# Antibody mutations at the interface with tubulin-specific chaperone A

The target is tubulin-specific chaperone A from Rhabditomorpha: MDPAALKQVKIQTSVVKRIMKEHACYTKEVEKELQKIEKMKSEARNEDDEYAIKKAEQVLQETRLMISDTARRCVRATEELRKLIKDCSLEECQELTEAKAQVEAASAALSS

The starting antibody Fv, numbered sequentially along each chain, is: VH: EVQLVESGGGLVQPGGSLRLSCAASGYTFSDYWIHWVRQAPGKGLEWIGGINPNFGIIIFSPKFKGRFTISADTSKNTAYLQMNSLRAEDTAVYYCARRKVLSPLDYWGQGTLVTVSS VL: DIQMTQSPSSLSASVGDRVTITCRASSSILLLHLHWYQQKPGKAPKLLIYSAVLRQSGVPSRFSGSRSGTDFTLTISSLQPEDFATYYCQQNSDGITFGQGTKVEIK

Structure prediction before any mutation:
Amino acid sequence: MDPAALKQVKIQTSVVKRIMKEHACYTKEVEKELQKIEKMKSEARNEDDEYAIKKAEQVLQETRLMISDTARRCVRATEELRKLIKDCSLEECQELTEAKAQVEAASAALSS
Amino acid sequence: EVQLVESGGGLVQPGGSLRLSCAASGYTFSDYWIHWVRQAPGKGLEWIGGINPNFGIIIFSPKFKGRFTISADTSKNTAYLQMNSLRAEDTAVYYCARRKVLSPLDYWGQGTLVTVSS
Amino acid sequence: DIQMTQSPSSLSASVGDRVTITCRASSSILLLHLHWYQQKPGKAPKLLIYSAVLRQSGVPSRFSGSRSGTDFTLTISSLQPEDFATYYCQQNSDGITFGQGTKVEIK
């Protein structure tokens, strides 16, 4: 078992997990922003309220860009992890099992 | 009611150590990051680091890596800041504050004063 | 590492004045990642504006935020006596960084 290869696999697995979590967080944030905007629209009384809605929609537009950004970063990180798994001669171990599972989870989440 | 209460501040000699506590109540502790922020007398706010209690993930400002550590005990709804090798420059009020990922620091404790002096 | 350069360091203004505080980010950050806090002497900071442009609940409408490029601006349209405080910007795009603060004094 090569300690350096094992370390790289563990590090890259953590990188993929972190980016996947980040992507999920922005996705959930968009849902929250949408709910907030709908509430603001239902309660709007005047021109100041309508201006606040416009600002909230501007925030939403930028948050949506982070969904695309984190998806692209996740694709790249997952491809890097796939290469590490393929290029190493690690024996079956917990770290390799986790890395393969993370590649499958990331690939499934991003294909939609 | 959301509350954060810092404790453990006091007078300590240079080179000494001190552990601060941040006791949280009124919300689900593991849903929020806890961050430590300090403020030297007459100075601005300085972020130290934070912990996600659910996963034990810790992040630090580069300035504070090595001398300070952060931990949490979810059974006590409490976060900790361990400060080692303290210096006069570490004299400050130390706050804890919470946030969700992507959110601002919405609730802050009252702060606890740490004085490093001989 | 994202630096937030806040200006001015302090200002003195009269009740009713329009006050503008600027925070410049060292690189582009999203509206979502920039926040403003108000701190009165002896008190913890309080969230004032979140996502650069949205008022926190209970914040008077005289407070507003905006962005132009990497410059974020907090505006108080008509300064009131209770607005005496120090104001901080804060980013959470890459770690957390505060601006140096702006002390607002009432003439």

All structures and binding effects described here are computed, and none has been measured.

1. Q: Light-chain Leu31 rests against target Gln58, Val59 and Glu62, with a backbone hydrogen bond to Glu62. What follows from mutating leucine 31 to phenylalanine? A: The candidate is expected to be a far weaker binder, so leucine stays. No reliable pose emerges, though the ring may be too bulky here.

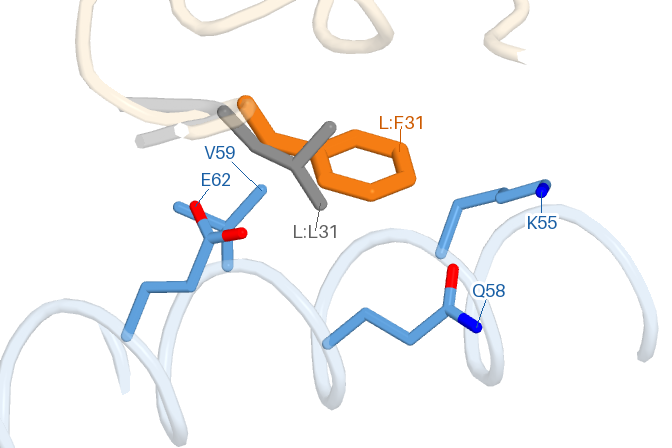
Light-chain leucine 31 (gray) to phenylalanine (orange), with target Lys55, Gln58, Val59 and Glu62 (blue). These views use one predicted model apiece and draw its polar contacts as dashes; the discussion ignores those that don't recur across predictions.

2. Q: Heavy-chain Asn52 has no consistent contact with the target. How does asparagine 52 to tryptophan fare? A: It is expected to enhance affinity and enters the working design. Trp52 reaches target Lys21, probably because its broad ring can bridge the gap and cover the hydrocarbon part of the lysine.

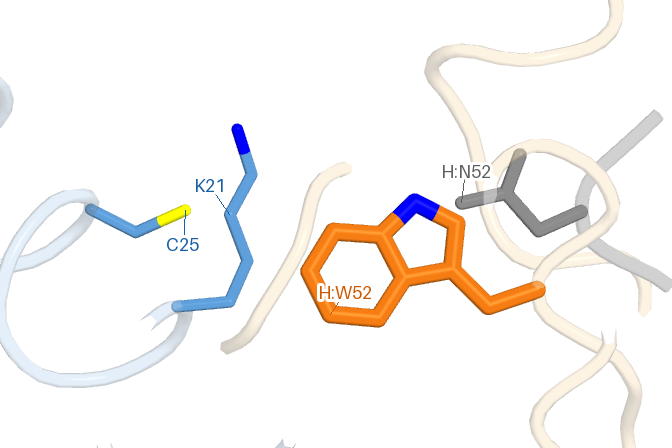
Heavy-chain asparagine 52 to tryptophan, with target Lys21 and Cys25.

3. Q: Light-chain Leu32 lies against target Glu62 and Thr63. What does leucine 32 to glutamine do? A: It is predicted to destabilize the complex greatly and is dropped. Glutamine hydrogen-bonds to Thr63 but gives up leucine's packing. A neutral amide apparently gains too little to repay that loss and the cost of shedding water.

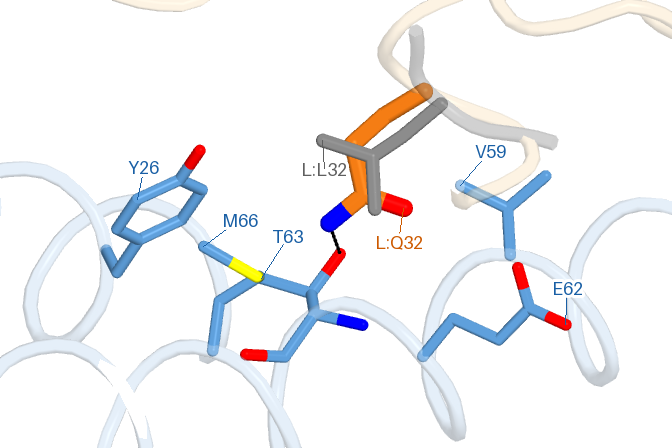
Light-chain leucine 32 to glutamine, with target Tyr26, Glu62 and Thr63.

4. Q: Heavy-chain Leu102 touches target Tyr26. What is the effect of leucine 102 to arginine? A: Predicted affinity is about the same, and the working design keeps leucine. Arginine also leans on Tyr26, suggesting that its hydrocarbon stem can stand in for leucine while its charge adds little.

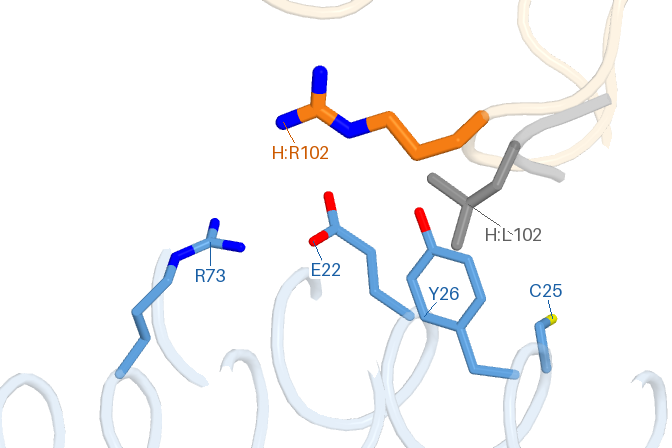
Heavy-chain leucine 102 to arginine, with target Glu22, Cys25, Tyr26 and Arg73.

5. Q: Light-chain His33 hydrogen-bonds to target Tyr26 and contacts Met66. What happens with histidine 33 to leucine? A: A weaker binder is expected, so histidine stays. Leu33 makes no lasting target contact, and new heavy-chain contacts with target Lys17, Arg18 and Glu22 do not compensate. Leucine seems to occupy space without replacing histidine's interactions.

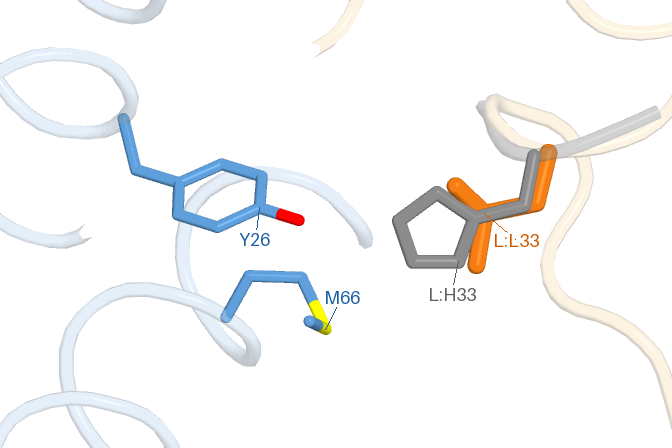
Light-chain histidine 33 to leucine, with target Tyr26 and Met66.

6. Q: Light-chain Leu31 contacts target Gln58, Val59 and Glu62, while light-chain Leu32 meets Glu62 and Thr63, and light-chain Ser51 meets Val59. What comes of combining leucine 31 to phenylalanine, leucine 32 to phenylalanine and serine 51 to aspartate? A: The set is expected to reduce affinity sharply and is discarded. The antibody cannot be placed with confidence. Phe31 had a similar effect alone and may be enough to explain this, leaving the other mutations unjudged.

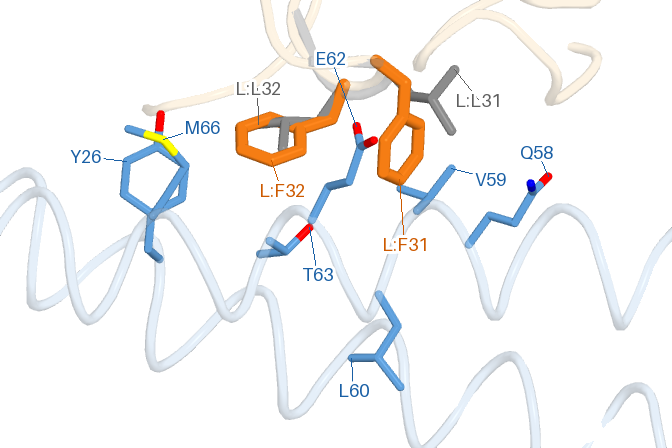
Light-chain leucines 31 and 32 to phenylalanine, overlaid on the earlier design's pose, with target Gln58, Val59, Glu62 and Thr63.

7. Q: Light-chain His33 still bonds to target Tyr26 and touches Met66. How does histidine 33 to isoleucine compare with the working design? A: It is predicted to destabilize the complex severely and is not kept. Ile33 finds no stable partner on the target, and light-chain Leu32 loses its packing against target Thr63. A side chain branching so near the backbone may disturb the loop.

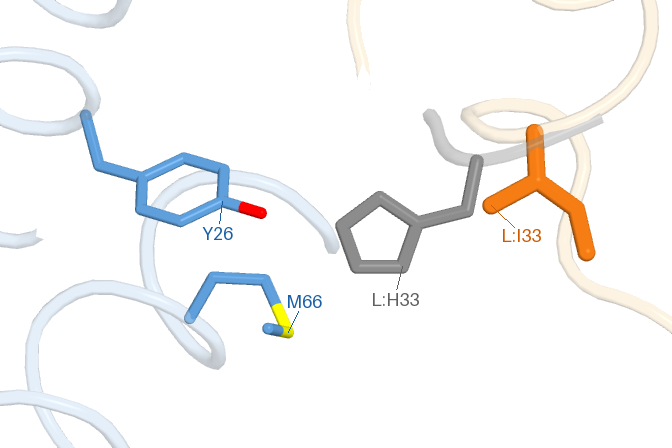
Light-chain histidine 33 to isoleucine, with target Tyr26 and Met66.

8. Q: Heavy-chain Asn54 has no persistent target contact, light-chain Leu32 touches target Glu62 and Thr63, and light-chain Leu54 touches target Lys55, Ala56 and Val59. What results from heavy-chain asparagine 54 to glutamate together with light-chain leucine 32 to lysine and leucine 54 to phenylalanine? A: This candidate is expected to be a stronger binder and becomes the working design. The pose shifts, and heavy-chain Glu54 and Asp31 form salt bridges with target Lys21. Light-chain Lys32 pairs with target Glu29 and Glu33, hydrogen-bonds to Thr63, makes a backbone hydrogen bond with Glu62 and packs against Glu62, Thr63 and Met66. Light-chain Phe54 covers target Glu33, Lys36, Ala56 and Val59, while light-chain His33 loses its bond to target Tyr26. Better charge matching plausibly helps, but no mutation can be credited alone.

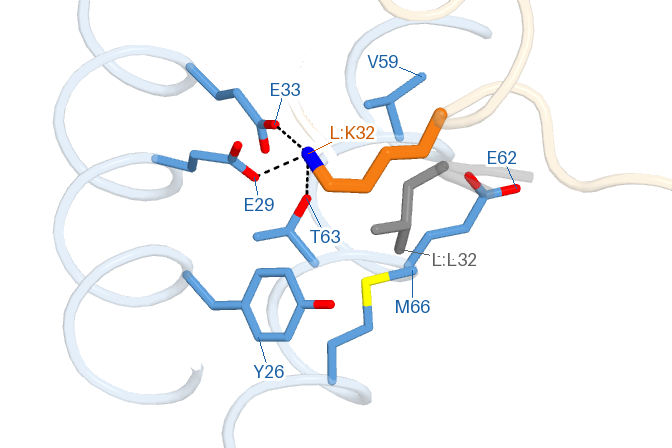
Light-chain leucine 32 to lysine, with target Glu29, Glu33, Glu62, Thr63 and Met66.

9. Q: Light-chain Lys32 now pairs with target Glu29 and Glu33 and lies along Glu62, Thr63 and Met66. What about lysine 32 to arginine? A: The mutation is expected to reduce affinity, so lysine remains. Arginine keeps the Glu33 bridge and the hydrogen bonds and touches target Tyr26, but loses the Glu29 bridge and lysine's packing. The shape of the charged group appears to matter as well as its sign.

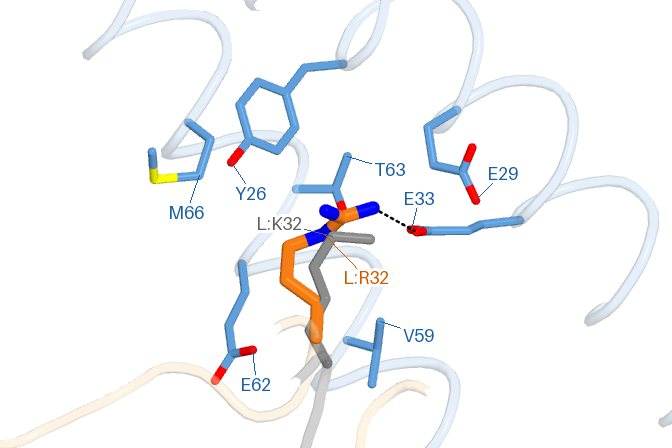
Light-chain lysine 32 to arginine, with target Tyr26, Glu29, Glu33 and Thr63.

10. Q: In the light chain, Leu30 touches target Glu62, Leu31 has a backbone hydrogen bond to it, and both Leu31 and Ser51 touch target Val59. How do leucine 30 to threonine, leucine 31 to valine and serine 51 to asparagine fare together? A: A much weaker binder is predicted, and none is carried forward. Thr30 and Val31 preserve those contacts, but Asn51 only grazes Val59. Elsewhere the light chain gains polar contacts, while the heavy chain loses a salt bridge to target Lys21 and some packing against Arg18 and Cys25. That trade may be unfavorable, but the contacts do not clearly explain so large a drop.

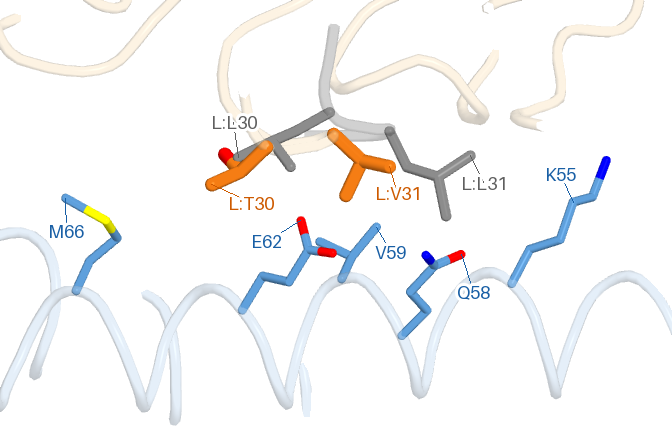
Light-chain leucine 30 to threonine and leucine 31 to valine, with target Gln58, Val59 and Glu62.

11. Q: Light-chain His33 now touches only target Met66. What does histidine 33 to glycine bring? A: It is predicted to stabilize the complex and joins the working design. Gly33 has no regular target contact, so direct interactions do not explain the gain. With the bond to target Tyr26 already gone, removing the side chain may let the loop settle. Leucine and isoleucine retained bulk and were tried while that bond existed.

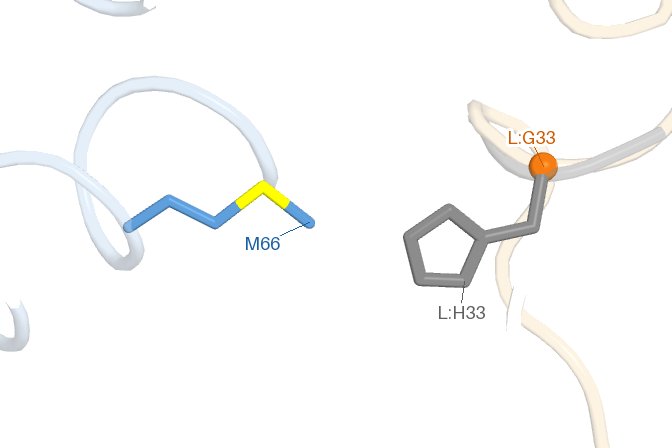
Light-chain histidine 33 to glycine, with target Met66.

12. Q: Light-chain Val53 sits against target Lys55 and Ala56. What follows from valine 53 to glutamate? A: It is expected to reduce affinity greatly, and valine is retained. Glu53 touches Lys55 without forming a salt bridge and loses Ala56, while light-chain Lys32 loses its hydrogen bond to target Thr63 and its contact with Met66. An unpaired charge probably suits this spot less than a compact nonpolar group.

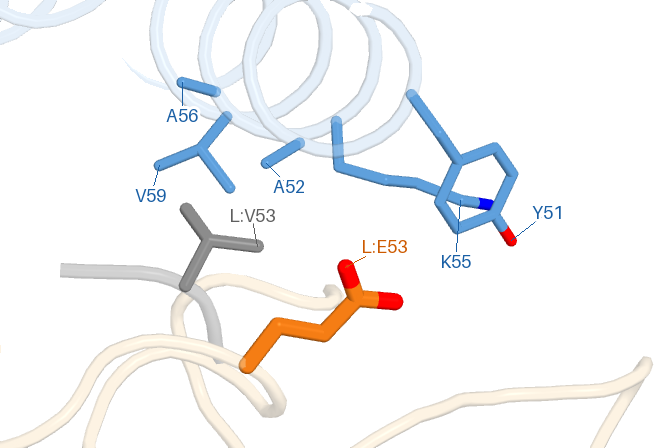
Light-chain valine 53 to glutamate, with target Lys55, Ala56 and Val59.

13. Q: Heavy-chain Phe55 spans target Lys17, Arg18 and Lys21. What is the effect of phenylalanine 55 to leucine? A: The mutation is predicted to destabilize the complex and is set aside. Leucine reaches only Lys17, and heavy-chain Asp31 loses its salt bridge to Lys21. A flat ring likely covers these long, positively charged side chains better.

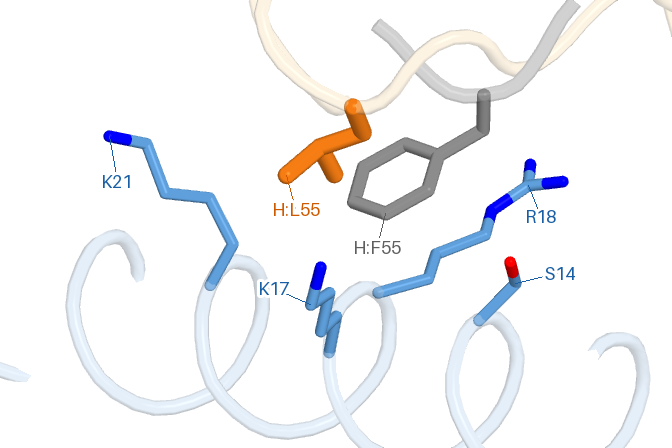
Heavy-chain phenylalanine 55 to leucine, with target Lys17, Arg18 and Lys21.

14. Q: Light-chain Phe54 contacts target Glu33, Lys36, Met40, Ala56 and Val59. How does phenylalanine 54 to methionine fare? A: It is expected to leave affinity roughly unchanged, so phenylalanine stays. Methionine keeps Lys36, Ala56 and Val59, suggesting that a flexible nonpolar chain can supply the packing that matters here.

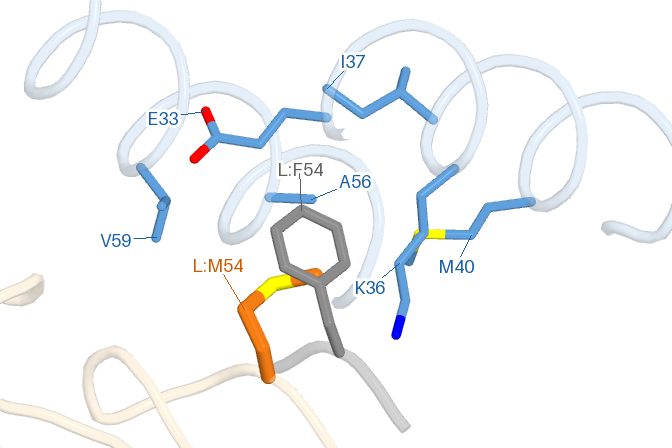
Light-chain phenylalanine 54 to methionine, with target Glu33, Lys36, Met40, Ala56 and Val59.

15. Q: Heavy-chain Phe55 still lies across target Lys17, Arg18 and Lys21. What happens with phenylalanine 55 to valine? A: The candidate is expected to be a weaker binder and is not adopted. Valine meets only Arg18, and the bridge from heavy-chain Asp31 to Lys21 again disappears. Like leucine, it seems too small to span the patch.

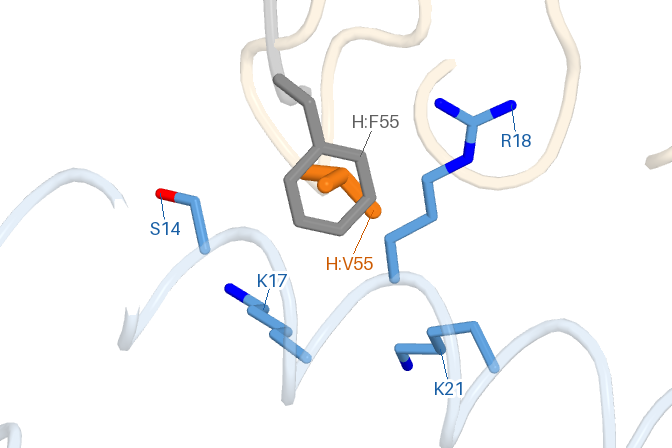
Heavy-chain phenylalanine 55 to valine, with target Lys17, Arg18 and Lys21.

The best design overall is candidate 11, which is expected to be a far stronger binder than the starting antibody. It carries heavy-chain Trp52 and Glu54 and light-chain Lys32, Gly33 and Phe54.

Its sequence is: VH: EVQLVESGGGLVQPGGSLRLSCAASGYTFSDYWIHWVRQAPGKGLEWIGGIWPEFGIIIFSPKFKGRFTISADTSKNTAYLQMNSLRAEDTAVYYCARRKVLSPLDYWGQGTLVTVSS VL: DIQMTQSPSSLSASVGDRVTITCRASSSILLKGLHWYQQKPGKAPKLLIYSAVFRQSGVPSRFSGSRSGTDFTLTISSLQPEDFATYYCQQNSDGITFGQGTKVEIK

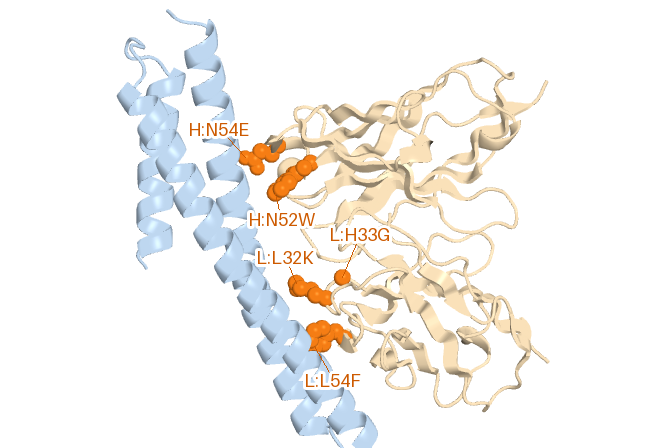
The final complex, with the target pale blue, the antibody pale orange and side chains that differ from the start as orange spheres.

Against the target's basic patch of Lys17, Arg18 and Lys21, the predictions favor broad aromatic rings at heavy-chain positions 52 and 55, accompanied by acidic residues at 31 and 54. Against target Glu29 and Glu33, they favor lysine at light-chain position 32. Around target Ala56 and Val59, they favor nonpolar packing from light-chain Leu31, Val53 and either phenylalanine or methionine at 54. At light-chain position 33, histidine is preferred to leucine or isoleucine while it bonds to target Tyr26, and glycine is preferred to histidine in the shifted pose.

The predictions argue against smaller aliphatic residues at heavy-chain position 55 and, in the light chain, against phenylalanine at 31, glutamine or arginine at 32, and glutamate at 53. Added charge appears most useful where the side chain can reach and pair with an opposite charge while preserving the packing around it.